A valine on one helix of bacterial nucleoside 2-deoxyribosyltransferase is the most distinctive residue of this site, ringed by side chains from two helices of a 63-residue minibinder. The structures and outcomes that follow are all predictions, with no measured affinity behind them.

Target sequence: MKIYLAIKFHEDFSNRELIDQISSVLVSSGNEVTVLARDYEKWGEVKFSPDELMKLTFKITEESDLLLVEFSEKGVGLGIEAGYAHAKSVPIIVIAKTGSDISSTMQGIAKRVIFYNDPSELSVINL

Starting binder: QVFRPPKSREEFRELKRRLIALVRRAGEEEDAELLEGFSDDGDDDVYARFQVLVFDYEERLAQ

The two are predicted to dock like this:
């Protein structure tokens, strides 16, 4: 599948390791994975305005088979992307660390909500 | 809840300001700064998403 992995944006890219771990598991399972921070922002080497970033994510979402939202940390960008995917009938799956609080609107549009403790667990999940 | 496009550019700005204030009340300054960076000529899809986010933050803050 073509998967768009949406995960909380941090200006310092402090969650790079988590992004790499999840992406690696999904690729090993036979998927193509796009991550905005890695593939377009180049870990901060390329800057986008919020408007440019949203237009880009909307295009990526429309081209994807699945929006996979990592929602251990809430983010306004994640809400915007998920709402767009829903409006365009792109399937949404939410993954989050066990114990995470998932908003009622996200639960209402997600096909599944999957809690995990370690990213390796995602290799056995049938998406 | 039914979400509609803005009637005017000023309506978009007002919703954006409201959302930013809610996000700041939640203590999420990084996201508030992200929102500040959006133009006031926002897309109808962006406006619709701001409406959903306002609902989410109001629900969260009301607890």
């Amino acid at each position: 599948m073509k998967i768009y992995l949406a995960i909380k944006f941090h200006e310092d890219f402090s969650n790079r390791e988590l992004i790499d771990q999840i992406s690696s598991v999904l690729v090993s399972s036979g998927n193509e994975v796009t991550v905005l921070a890695r593939d377009y922002e180049k870990w901060g080497e390329v800057k986008f305005s919020p408007d440019e970033l949203m237009k880009l994510t909307f295009k990526i979402t429309e081209e994807s088979d699945l929006l996979l939202v990592e929602f251990s940390e809430k983010g306004v960008g994640l809400g915007i992307e998920a709402g767009y995917a829903h409006a365009k009938s792109v399937p949404i799956i939410v993954i989050a660390k066990t114990g995470s609080d998932i908003s009622s609107t996200m639960q209402g549009i997600a096909k599944r909500v999957i809690f995990y403790n370690d990213p390796s667990e995602l290799s056995v999940i049938n998406l | 809840q039914v979400f509609r496009p803005p009637k005017s550019r000023e309506e978009f700005r007002e919703l954006k300001r409201r959302l930013i204030a809610l996000v700041r009340r939640a203590g999420e300054e990084e996201d508030a700064e992200l929102l500040e960076g959006f133009s006031d000529d926002g897309d109808d899809d962006v406006y619709a998403r701001f409406q959903v986010l306002v609902f989410d933050y109001e629900e969260r803050l009301a607890q």

Each mutant is built on the template, the best design so far, and its mutations are carried forward only if it becomes the new template.

## Position 34, L to F

The mutation is L to F at position 34, in the binder's second helix, where leucine rests against target P50. It is predicted to strengthen binding, and this mutant becomes the template. The ring keeps P50 and reaches target V76, probably covering more nonpolar surface, while binder V46 picks up target M54.

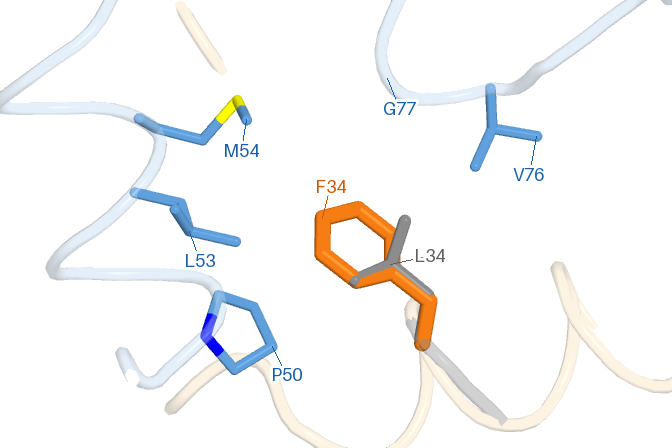
L to F at position 34, with the old side chain gray, the new one orange and target residues, including P50, M54 and V76, blue. Dashes in these pictures mark polar contacts in a single prediction; the text counts only contacts that most of the models share.

## Positions 48 and 49 together

This mutant pairs A to I at position 48 with R to A at position 49, in the third helix. A48 has no steady partner, and R49 lies against target I80 and G83. The pair is computed to be favorable, and both mutations are kept. I48 now meets target A87, A49 retains I80 and G83, and binder F3 reaches target H86. Added nonpolar contact and relief of crowding are both plausible, but neither mutation can be credited alone.

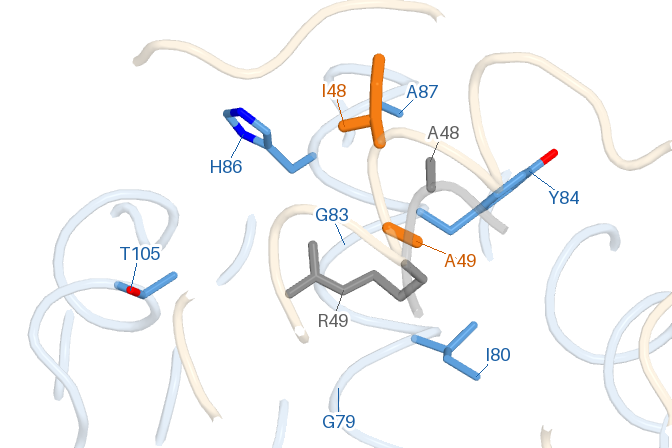
A to I at position 48 and R to A at position 49, beside target I80, G83 and A87.

## Position 50, F to V

F to V at position 50 shrinks a third-helix residue that only grazes target I80. Predicted affinity is far lower, and no reliable bound arrangement emerges. So marginal a contact hardly explains this; perhaps the ring supports the binder's own fold.

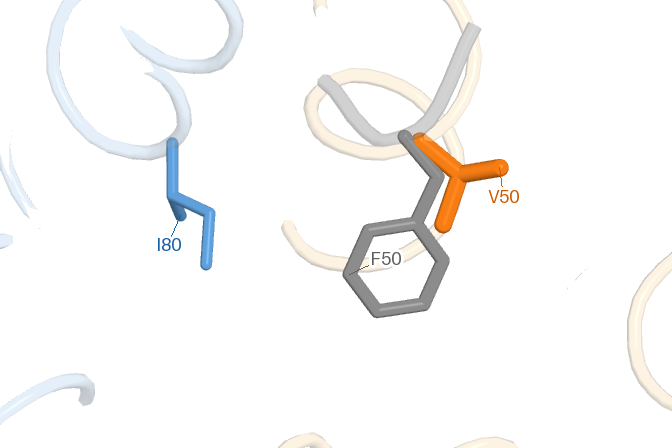
F to V at position 50, overlaid on the template's pose near target I80.

## Position 49, A to L

A to L at position 49 enlarges the side chain facing target I80 and G83. The mutation is expected to reduce affinity. Leucine adds target Y84, but binder D31 loses its hydrogen bond to the backbone of target V76, suggesting that the binder shifts to accommodate it.

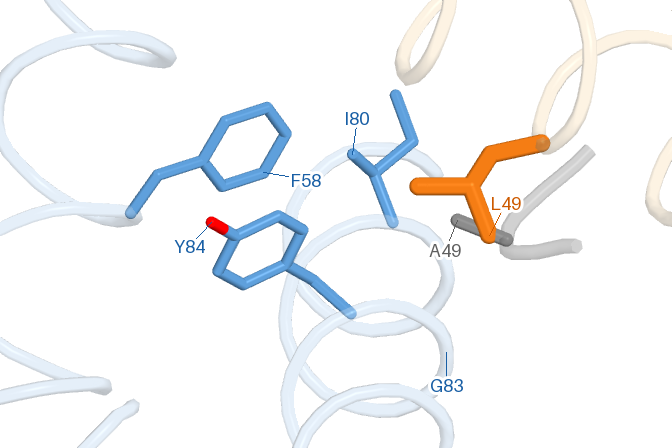
A to L at position 49, with target F58, I80, G83 and Y84.

## Position 59, E to Q

E to Q at position 59 removes a charge late in the third helix. The glutamate touches target S103 and hydrogen-bonds to both backbone and side chains of S104 and T105. Binding is predicted to weaken. Glutamine keeps the side-chain bonds but loses those to the backbone, whose amide groups, at the start of a target helix, probably prefer a carboxylate.

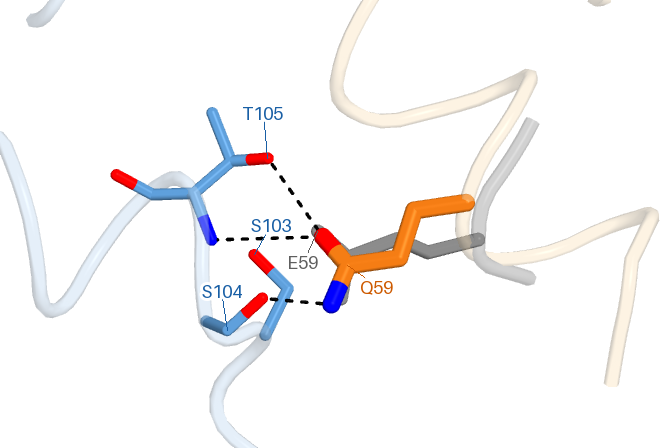
E to Q at position 59, beside target S103, S104 and T105.

## Position 31, D to Y

In the second helix, D to Y at position 31 replaces a residue that sits against target V76 and hydrogen-bonds to its backbone. This is computed to be strongly unfavorable, and the binder cannot be placed with confidence. A bulky ring presumably cannot reproduce aspartate's close polar approach to the main chain.

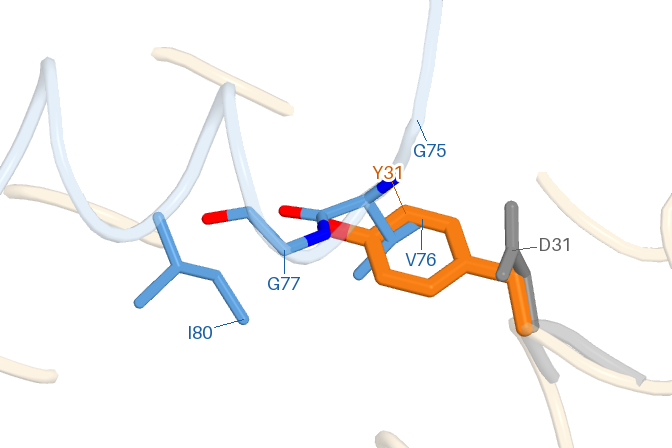
D to Y at position 31, overlaid on the template's pose near target G75, V76 and G77.

## Position 49, A to W

A to W at position 49 sets an indole where a methyl meets target I80 and G83. Predicted affinity is much lower. Tryptophan touches the same residues, while binder F3, V23 and D45 lose target H86, V76 and A87, respectively. The ring likely props the helices apart.

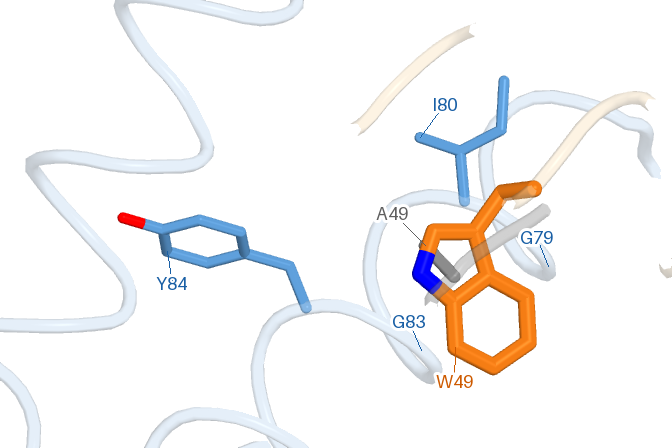
A to W at position 49, with target G79, I80, G83 and Y84.

## Position 48, I to M

Binder I48 leans on target A87, and I to M at position 48 makes it longer and unbranched. The mutation is predicted to weaken binding. Methionine still touches A87, so the contacts offer no explanation, though ordering a more flexible chain may carry a cost.

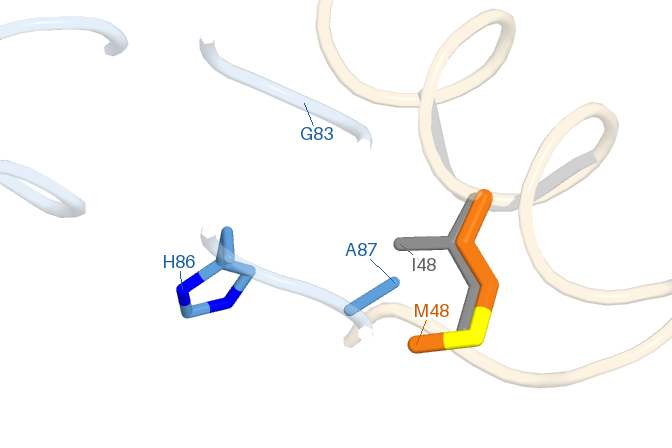
I to M at position 48, near target G83, H86 and A87.

## Position 59, E to A

E to A at position 59 trims the side chain that hydrogen-bonds to target S104 and T105. This is expected to reduce affinity. Alanine makes no lasting contact, and a new one between binder D56 and target T105 apparently cannot compensate.

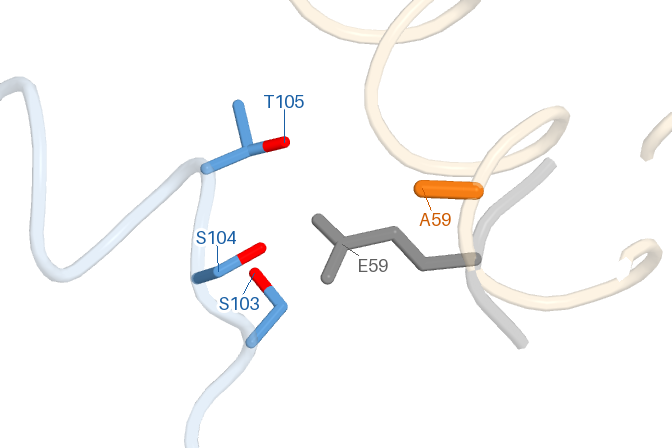
E to A at position 59, facing target S103, S104 and T105.

## Position 38, F to L

In the loop after the second helix, F to L at position 38 replaces a ring lying on target M54 and I80. Predicted affinity is higher, and L38 joins the template. Leucine keeps M54 and trades I80 for P50, while binder S39 gains hydrogen bonds to target D51. The smaller side chain may let the loop settle closer.

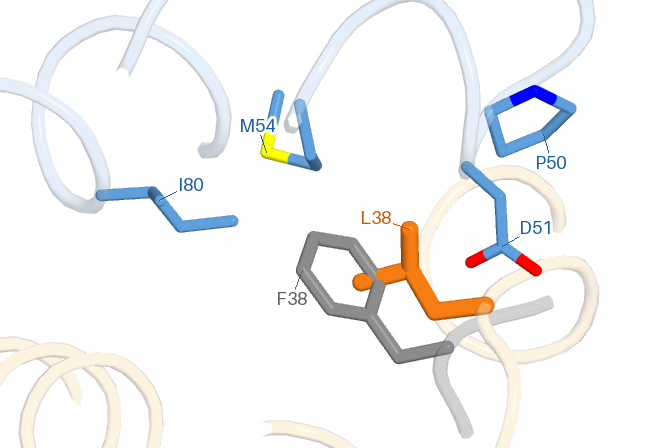
F to L at position 38, among target P50, D51, M54 and I80.

## Positions 38 and 49 together

Here L to A at position 38 accompanies A to I at position 49. In the template, L38 touches target P50 and M54, and A49 touches target I80, G83 and Y84. The combination is computed to be unfavorable. A38 only brushes the target, whereas I49 adds target F58. Lost loop packing is a plausible cause, though this mutant alone cannot separate the two.

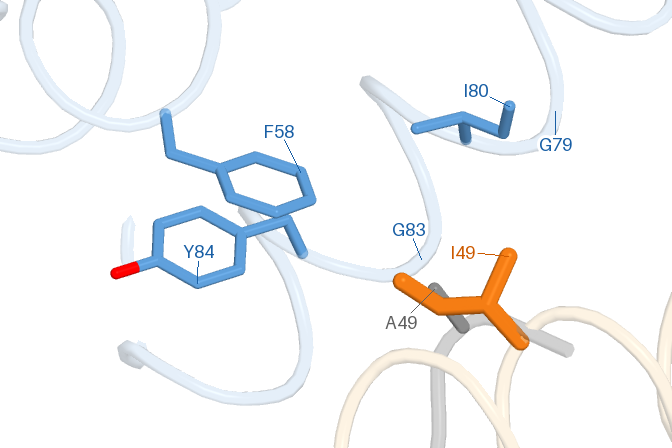
A to I at position 49 in the double mutant, with target F58, I80, G83 and Y84.

## Position 59, E to K

E to K at position 59 reverses the charge held against target S103, S104 and T105. Predicted affinity is lower. Lysine retains only a hydrogen bond to the S104 side chain. Like glutamine and alanine, it loses the backbone bonds, which points to the carboxylate as the useful feature.

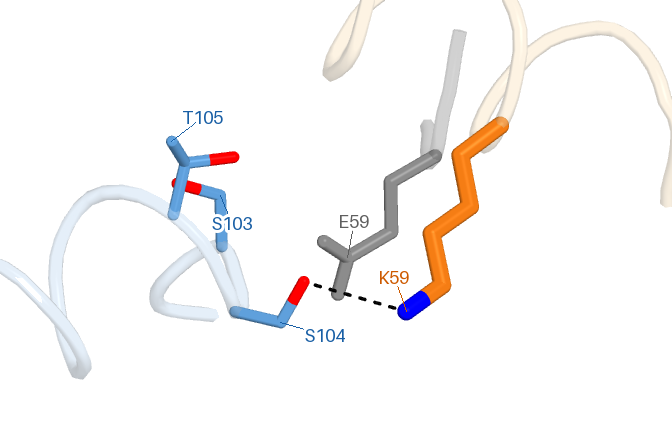
E to K at position 59, next to target S103, S104 and T105.

## Position 53, L to S

Midway along the third helix, L to S at position 53 puts a hydroxyl where leucine covers target G79 and I80. It is predicted to weaken binding severely, leaving no trustworthy model of the complex. Serine is probably too small and polar for this central hydrophobic patch.

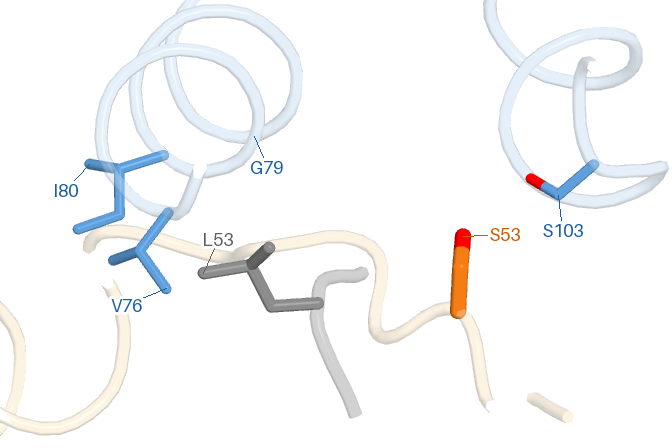
L to S at position 53, overlaid on the template's pose near target V76, G79 and I80.

## Position 56, D to P

D to P at position 56 replaces a third-helix residue that hydrogen-bonds to target S103 and touches M106. The mutation is expected to reduce affinity sharply, and the binder's placement becomes uncertain. Proline cannot make that bond and, lacking a backbone amide hydrogen, probably distorts the helix too.

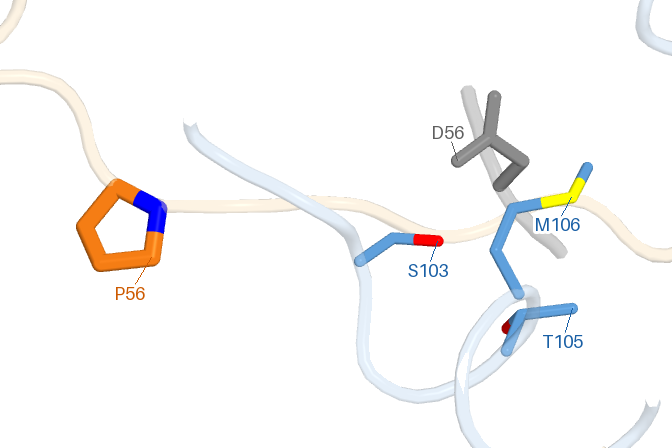
D to P at position 56, overlaid on the template's pose near target S103, T105 and M106.

## Position 49, A to I

Now A to I at position 49 comes alone, opposite target I80, G83 and Y84. Predicted affinity is essentially unchanged, so the template keeps alanine. Isoleucine holds the same partners, and its neutrality implicates A38 in the earlier double mutant. Since leucine fares worse, albeit on an earlier template, shape seems to matter here as well as size.

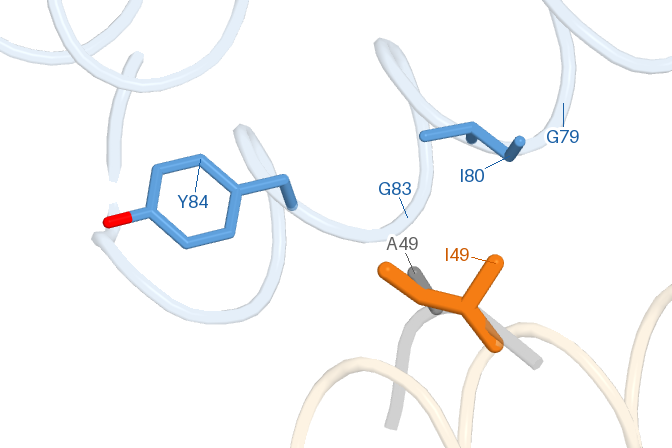
A to I at position 49, beside target G79, I80, G83 and Y84.

## Position 48, I to F

I to F at position 48 brings an aromatic ring to the contact with target A87. This is computed to be highly unfavorable. The ring adds target H86, but binder F3 loses that same residue and binder L38 loses target M54. It may displace F3 and tilt the binder.

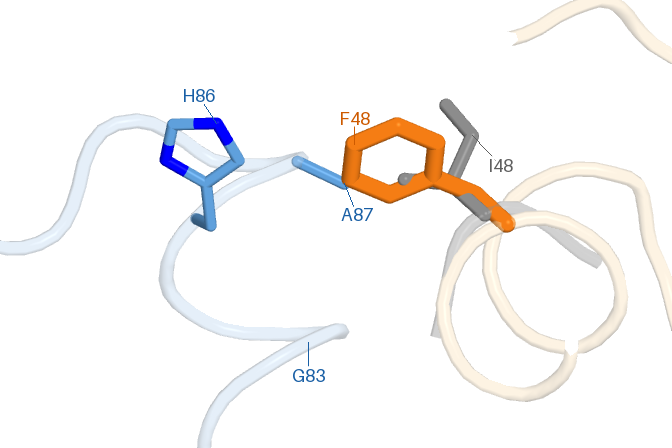
I to F at position 48, with target G83, H86 and A87.

## Position 39, S to K

S to K at position 39 alters a loop residue whose side chain and backbone both hydrogen-bond to target D51. The mutation is expected to enhance affinity and enters the template. K39 keeps only the backbone bond, while binder D40 gains its own to D51 and binder Q1 bonds to target T105. No salt bridge to lysine appears, but its charge may offset the neighboring acids.

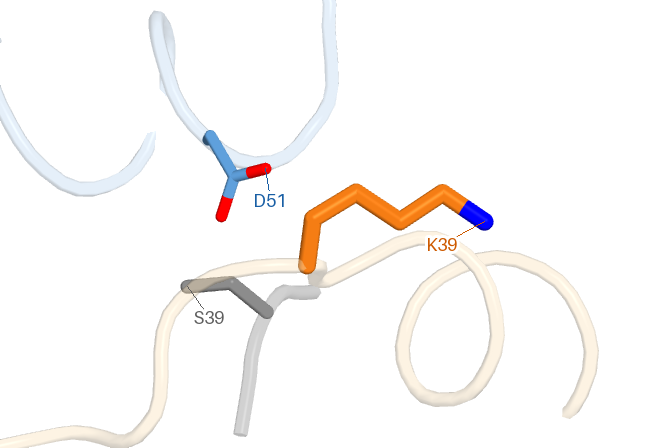
S to K at position 39, beside target D51.

## Position 40, D to R

D to R at position 40 reverses the charge of a loop residue that bonds through its backbone to target D51, with the two acids close together. Predicted affinity is about the same, and D40 stays. Arginine still touches D51 but sheds both the repulsion and the hydrogen bond, effects that may cancel.

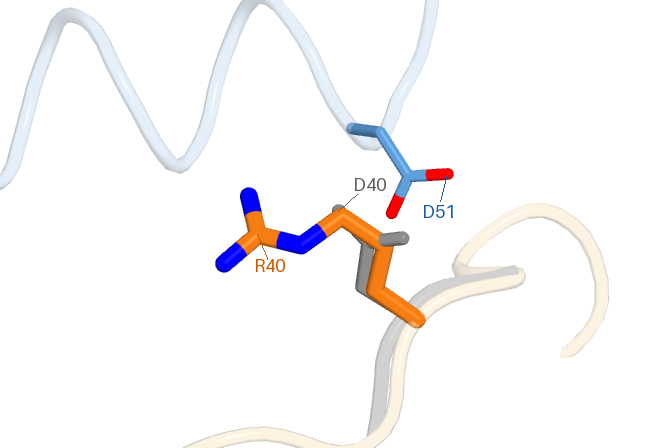
D to R at position 40, near target D51.

## What the target wants

The best design overall is the mutant that introduces K39, which also carries F34, L38, I48 and A49. Its predicted affinity is far higher than the starting binder's, and its interface is modelled with confidence.

Final binder: QVFRPPKSREEFRELKRRLIALVRRAGEEEDAEFLEGLKDDGDDDVYIAFQVLVFDYEERLAQ

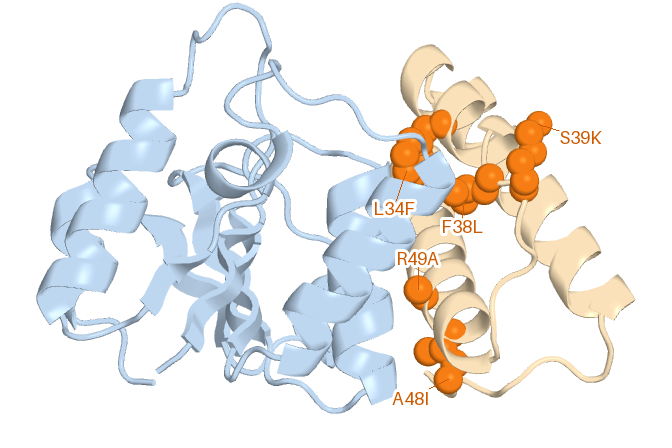
The final complex, with the target pale blue, the binder pale orange and side chains that differ from the start as orange spheres.

The predictions favor a closely fitted nonpolar center. That means phenylalanine at binder position 34 and leucine at 38 over target P50 and M54, leucine at 53 against target V76, G79 and I80, and phenylalanine retained at 50. Isoleucine suits position 48 beside target A87, while position 49, facing target G83, takes alanine or isoleucine.

Around that center, they favor aspartate at 31 for the backbone of target V76, aspartate at 56 for target S103, glutamate at 59 for target S104 and T105, and lysine at 39 near target D51. Position 40 tolerates either aspartate or arginine. They argue most strongly against aromatic rings at 31, 48 or 49, valine at 50, serine at 53 and proline at 56, and less severely against methionine at 48, leucine at 49, alanine at 38 or giving up the carboxylate at 59.